# Side-chain replacements in a minibinder against a bacterial carbohydrate kinase

This site on a bacterial carbohydrate kinase poses a mixed chemical problem. Its strands and loops place hydrophobic side chains and exposed backbone among charged residues, so a binder has to cover the surface while compensating the polar groups it takes out of water.

Target sequence: MTTFSPVDILMVGHFARDRIVVDGRGETVSGGAVYYGSVALRRLGLRVAVATRLHPDDTPRLKELEAEGVAVFSTAAAETSGIENIYRSADMERRVCRPLGFAGPFRPADIPDVPAKIIAVVPIIAGEVDLPLLRRLARRAPVALDVQGFVRVREGDALVFRPWQGMEEGLSQVTYLKVDRAEAELLTGQTDMVAAAHRLAEYGPREVVVTQSAGVTVYANGEIARAPFTSRSLAGRTGRGDTCFAAYLGLRLSMPVEEAVRLAAAVTSLKQEQPGPWRGSRAEAERRAREK

Starting minibinder, 84 residues: SRYNSGGASDPAAVKARLSSLVAAGDTRGALRFLSEMAEFDPANKEQFRRLAEFLRADPGVEVNEELFRAAGFSEDYLAAMREE

In silico complex, binder last:
Amino acid sequence: MTTFSPVDILMVGHFARDRIVVDGRGETVSGGAVYYGSVALRRLGLRVAVATRLHPDDTPRLKELEAEGVAVFSTAAAETSGIENIYRSADMERRVCRPLGFAGPFRPADIPDVPAKIIAVVPIIAGEVDLPLLRRLARRAPVALDVQGFVRVREGDALVFRPWQGMEEGLSQVTYLKVDRAEAELLTGQTDMVAAAHRLAEYGPREVVVTQSAGVTVYANGEIARAPFTSRSLAGRTGRGDTCFAAYLGLRLSMPVEEAVRLAAAVTSLKQEQPGPWRGSRAEAERRAREK
Amino acid sequence: SRYNSGGASDPAAVKARLSSLVAAGDTRGALRFLSEMAEFDPANKEQFRRLAEFLRADPGVEVNEELFRAAGFSEDYLAAMREE
Repeated sequence: MTTFSPVDILMVGHFARDRIVVDGRGETVSGGAVYYGSVALRRLGLRVAVATRLHPDDTPRLKELEAEGVAVFSTAAAETSGIENIYRSADMERRVCRPLGFAGPFRPADIPDVPAKIIAVVPIIAGEVDLPLLRRLARRAPVALDVQGFVRVREGDALVFRPWQGMEEGLSQVTYLKVDRAEAELLTGQTDMVAAAHRLAEYGPREVVVTQSAGVTVYANGEIARAPFTSRSLAGRTGRGDTCFAAYLGLRLSMPVEEAVRLAAAVTSLKQEQPGPWRGSRAEAERRAREK
Repeated sequence: SRYNSGGASDPAAVKARLSSLVAAGDTRGALRFLSEMAEFDPANKEQFRRLAEFLRADPGVEVNEELFRAAGFSEDYLAAMREE
């Protein structure tokens, strides 16, 4: 019997210890979709829980989430997951990604019995969540899924981009799906993102969120809603999709698709202008959306 | 328009984004961004196509008000590019 207070969204995925390298000079930072997403959701006023796995030496980093009011449920792992992003200052729009560590697969016991309106399955590296666990979570609540943690595969000392072999059965368990342009192309063969979203929805998801450099497109109920990003800088490029998806899910709980897309694009635009999670206010996001 | 229901583009942000990509020498990324903007702001589709033509002809082109005017953006758009 659970004694946990309900939340709006339970996020499941590895918290990351990432490295950013520019011209050979590195910096260690916190990361993971649960990192960017949970903070954004708290700043939108939603109740949020995170279930994650990481090495105990990195447990102090979870204070960044707890300080925002995120309920954190962590399991000890032999490693903390991480990605090294390598840039050259002359070309900050391109990067090489390398795996650092991997916190291992979630087991059912790692997931708290927290009642939630949505369970967001938001892994960052393939292998965090397997199909049996996905099915188990879908019996508890509508599942939102970010495909990045099913197509980004560790092979030796590289992160490579592979089709998701379990996609048909996996997507049949999913209510809200997130892809970026490259992932949508990989999975559907479509270069038109409206066509790609429609194709992905045929597998099961009722709503498909597609992020691109210039904005976000959502397919829902046979219709398309779009909003451009208005970022004037990409200083905070990392975590764009994670922020966009979390914000959309949180906003979608209380508003129609069109309004949720508009505000999620505004949150994402603000996030991209500075490194780290978005820590602004809902009022700031509404101003950015120019709805006044 | 159903395809642009979530908000208006920000001309100052478009200029800043394109400037950054051009300054980085990321011509492919700049052309992709312009192609996407034609989808997200279809009222200016032809103007974005013309910007892409200018960029192909001169990958190091200065991204400024004159370039946007040459591409056919309205005076209201240009005024919005002059962020306070």

All structures here are predicted, and the binding outcomes are computed from them rather than measured. Each round makes one replacement in the template, meaning the best design so far.

## Round 1: Ser9 to Lys

Ser9 to Lys is predicted to render the binder far less potent than the template. Ser9 sits in a binder loop and rests against the target's Pro228. With lysine there is no reliable model of the complex, so the cause is uncertain, but a long, charged side chain may fit poorly beside the proline ring.

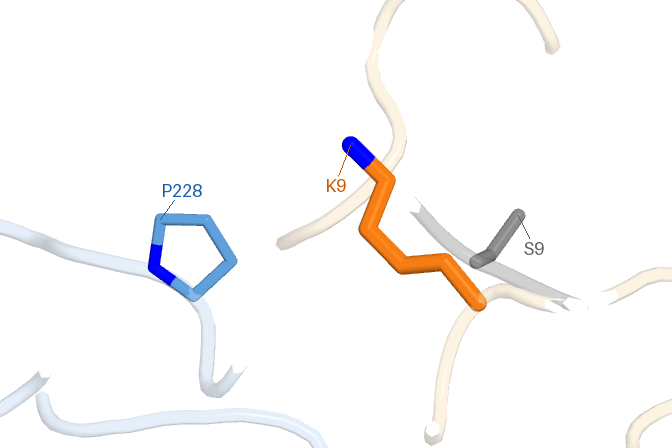
Ser9 to Lys near target Pro228, with the old binder laid onto the new pose, the old side chain gray, the new one orange and target residues blue. Throughout, dashed lines are the polar contacts of just the one model drawn; the description keeps to bonds found in a majority of the models.

## Round 2: Met37 to Val

With Met37 changed to Val, modelled binding is severely compromised. Met37, on the binder's second helix, lies against target Ala214, and the variant has no dependable placement. Valine is shorter and branches near the backbone, so it may both fall short of Ala214 and suit the helix less well.

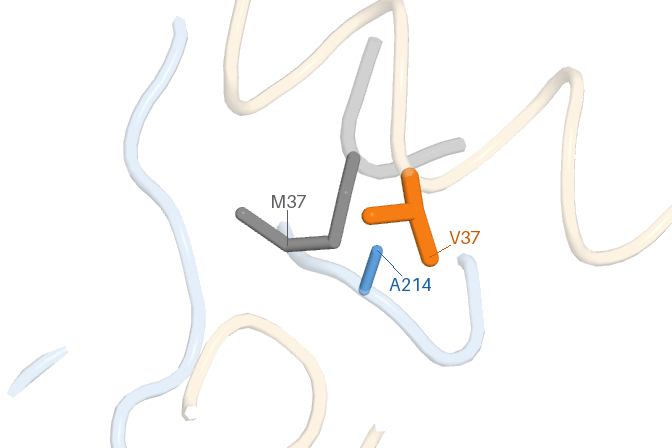
Met37 to Val beside target Ala214.

## Round 3: Arg2 to Phe

Introducing Phe in place of Arg2 is expected to lower binding sharply. Arg2, on the binder's first strand, only grazes target Ile224 and Ala225, yet the variant cannot be positioned with confidence. Such light contacts do not explain so large an effect.

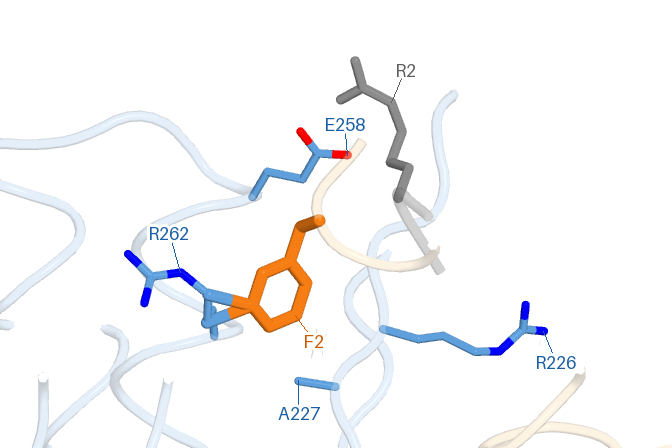
Arg2 to Phe with target Arg226, Ala227, Glu258 and Arg262, the old binder overlaid on the new pose.

## Round 4: Ala13 to Glu

With the template as the baseline, Ala13 to Glu greatly lowers predicted affinity. The alanine methyl, on the binder's first helix, tucks against target Thr230 and Arg232. No trustworthy complex emerges with glutamate. It could in principle pair with the arginine, but there is probably too little room.

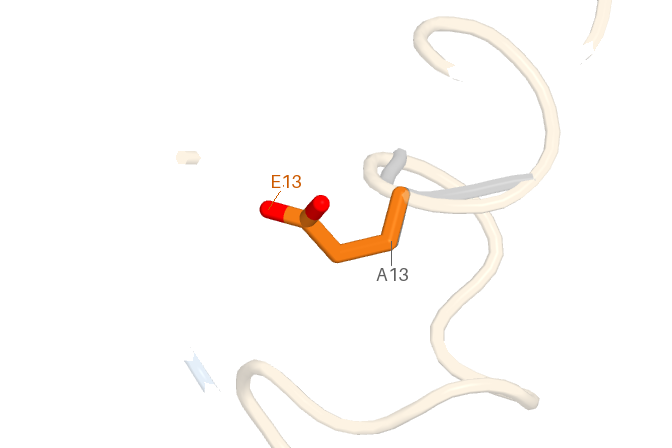
Ala13 to Glu, with the old binder superimposed on the new pose.

## Round 5: Phe40 to Tyr

Phe40 to Tyr is predicted to be highly detrimental to binding relative to the template. From the binder's second helix, Phe40 nestles among target Gln212, Ala214, Gly215, Val216, Arg226, Ala227 and Pro228. Tyrosine adds only a hydroxyl, yet the binding mode becomes uncertain. A likely reading is that this pocket lacks the space or a hydrogen-bond partner for it.

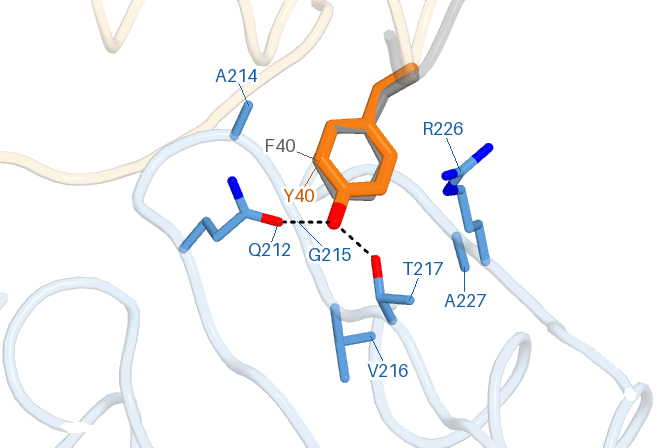
Phe40 to Tyr among target Gln212, Ala214, Gly215, Val216, Thr217, Arg226 and Ala227.

## Round 6: Arg2 to Asp

Benchmarked against the template, the Arg2 to Asp variant ranks lower for predicted binding. The binder shifts, and aspartate brushes target Ile224 alone, where arginine also reaches Ala225. Both replacements at this position remove a positive charge near target Glu223, which may be their shared cost.

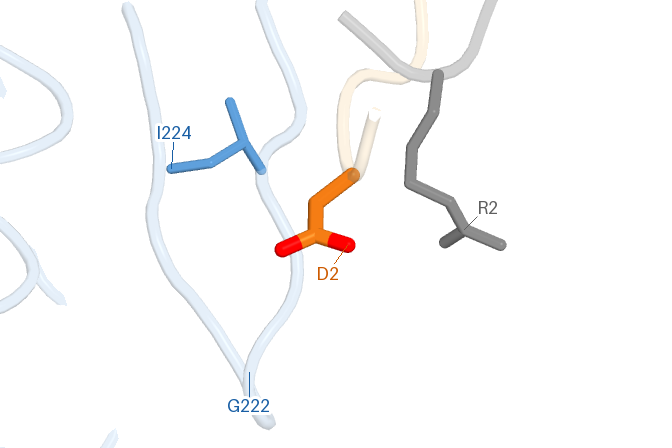
Arg2 to Asp near target Gly222 and Ile224, the old binder overlaid on the new pose.

## Round 7: Glu36 to Trp

Glu36 to Trp is expected to make the binder much less potent than the template. Glu36, on the binder's second helix, forms a salt bridge with target Arg181, lies against Gln212 and Ala214, and hydrogen-bonds to the backbone of Ser213 and Ala214. The variant yields no credible complex, plausibly because a bulky indole cannot take over the carboxylate's polar contacts.

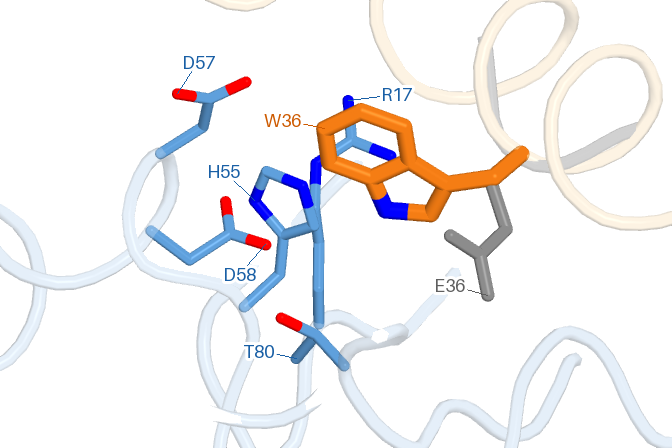
Glu36 to Trp with the target's Arg17, His55, Asp57, Asp58 and Thr80, the old binder laid onto the new pose.

## Round 8: Glu36 to Leu

If Glu36 is changed to Leu, computed binding is badly compromised, and the binder's placement is again unresolved. Leucine is much nearer to glutamate in size, but it can neither pair with target Arg181 nor accept hydrogen bonds through its side chain. Taken with tryptophan, this points to the missing carboxylate more than to bulk. The starting design remains the template.

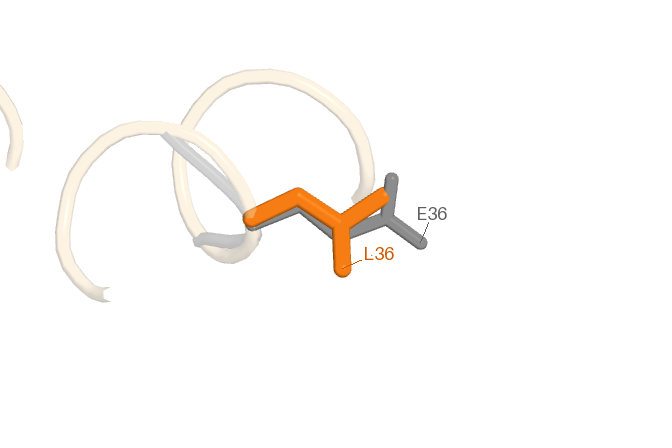
Glu36 to Leu, with the old binder superimposed on the new pose.

## Round 9: Arg17 to Gln

Introducing Gln in place of Arg17 is predicted to raise binding. On the binder's first helix, arginine forms a salt bridge with target Glu93, hydrogen-bonds to Ser213 and touches Leu234. Glutamine trades those polar contacts for hydrogen bonds to the backbone of target Phe229 and Ser231, while resting against Ser231 and Leu234.

Elsewhere, binder Ser20 and Leu21 now meet Leu234, and binder Asp10 reaches target Lys292. The shorter amide, which both donates and accepts hydrogen bonds, seems to let the helix settle against this target loop. Gln17 is carried forward.

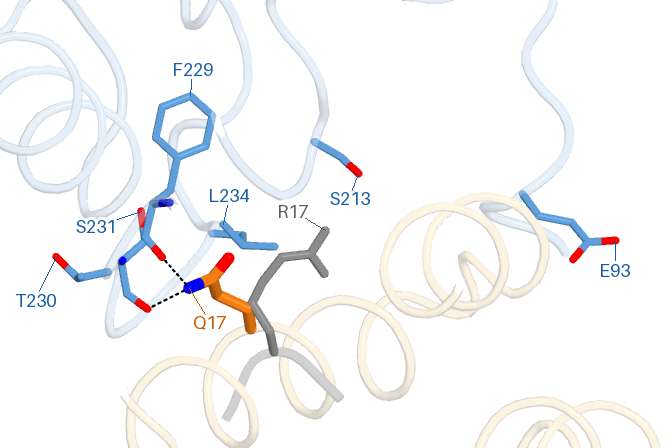
Arg17 to Gln with target Glu93, Ser213, Phe229, Thr230, Ser231 and Leu234.

## Round 10: Leu21 to Tyr

Taking the Gln17 template as the baseline, Leu21 to Tyr raises modelled affinity. Either side chain contacts target Leu234 from the binder's first helix, and the ring may offer it a broader face. Binder Arg28 also loses a like-charge approach to target Arg94, while binder Glu36 gives up a hydrogen bond to Ser213, so the contacts do not single out a cause. Tyr21 joins Gln17 in the template.

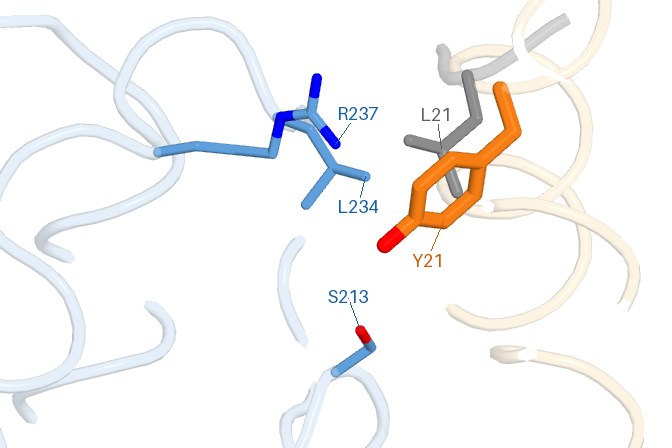
Leu21 to Tyr beside target Ser213, Leu234 and Arg237.

## Round 11: Ala13 to Glu alongside Gln17 and Tyr21

Relative to the updated template, Ala13 to Glu is expected to be very harmful to binding. Binder Ala13 now leans on target Thr230 alone, but glutamate still leaves the complex poorly defined. The same result in two backgrounds supports the idea of a tight spot.

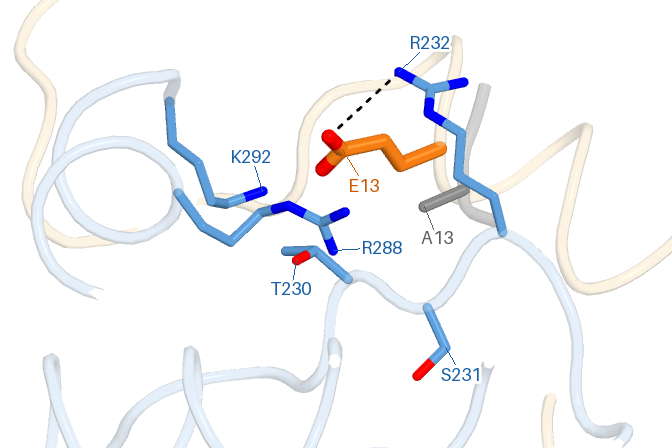
Ala13 to Glu with target Thr230, Ser231, Arg232, Arg288 and Lys292.

## Round 12: Ala16 to Glu

Compared with the template, the Ala16 to Glu variant ranks lower for computed binding. Both side chains touch target Arg232 from the binder's first helix, but glutamate forms no salt bridge with it. The carboxylate may therefore shed some water without gaining a partner.

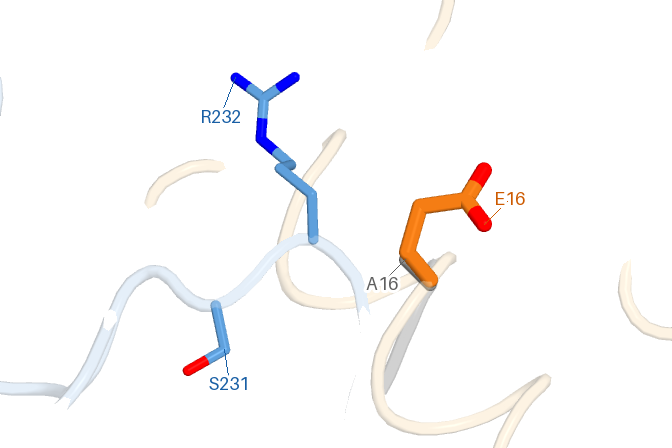
Ala16 to Glu next to target Ser231 and Arg232.

## Round 13: Gln17 to His

Gln17 to His is predicted to leave the binder less potent than the template. Histidine keeps the packing against target Ser231 and Leu234 and the bond to the Ser231 backbone, but loses the bond to Phe229. Binder Glu36 regains a hydrogen bond to target Ser213, and binder Arg28 loses its packing against Glu93. Like arginine, the ring apparently cannot bridge both backbone sites as glutamine does, and Gln17 stays.

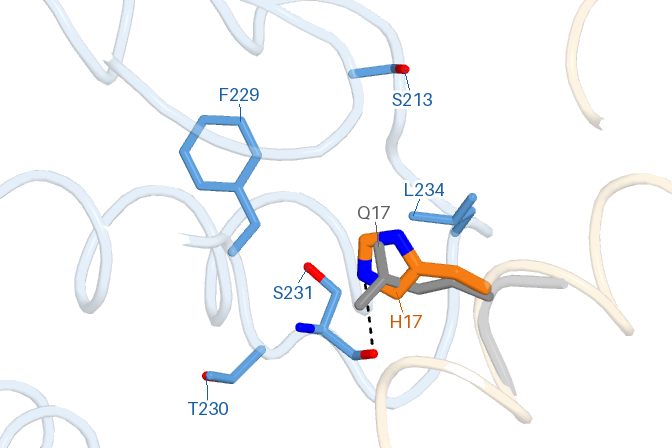
Gln17 to His with target Ser213, Phe229, Thr230, Ser231 and Leu234.

## Round 14: Ser9 to Trp

If Ser9 is changed to Trp, binding is expected to suffer. In this template, binder Ser9 only skims target Pro228. Tryptophan grazes target Lys292 instead, and the backbone hydrogen bond between binder Gly6 and target Arg226 disappears. As with lysine, a large side chain may disturb the binder loop, and the template keeps Ser9.

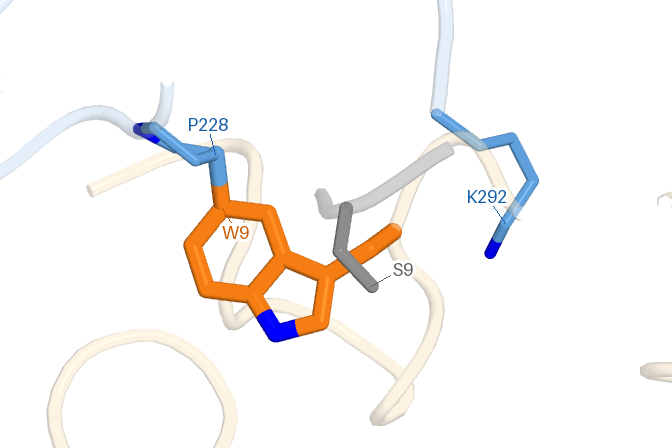
Ser9 to Trp with target Pro228 and Lys292.

## The resulting design

The best design carries Arg17 to Gln and Leu21 to Tyr. It ranks far above the start for predicted binding, and its interface is modelled with confidence.

Final sequence: SRYNSGGASDPAAVKAQLSSYVAAGDTRGALRFLSEMAEFDPANKEQFRRLAEFLRADPGVEVNEELFRAAGFSEDYLAAMREE

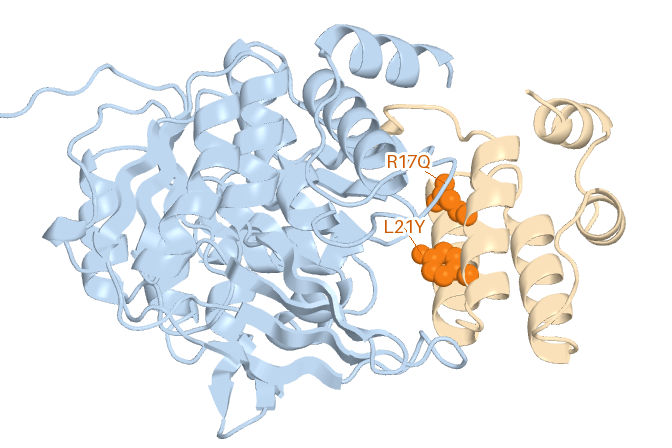
The final complex, with the target pale blue, the binder pale orange, and binder Gln17 and Tyr21 as orange spheres.

## What this target wants from a binder

On the binder's second helix, the predictions favor Phe40 in the pocket between target Gln212 and Pro228, the long Met37 against Ala214, and the Glu36 carboxylate facing Arg181 and nearby backbone. On the first helix, they favor alanine at positions 13 and 16, the Gln17 amide reaching the backbone of target Phe229 and Ser231, and the Tyr21 ring against Leu234.

Near the binder's N terminus, Arg2, Asn4 and Gly6 pair through their backbones with the target strand carrying Ile224 and Arg226. Here the predictions prefer a small Ser9 and a positive Arg2, which forms a salt bridge with target Glu223 in the final model.

They argue against bulk at binder position 9, a hydroxyl on ring 40, a short branched residue at 37, hydrophobic substitutes at 36, and glutamate at 13 or 16, however inviting the target's nearby Arg232 looks.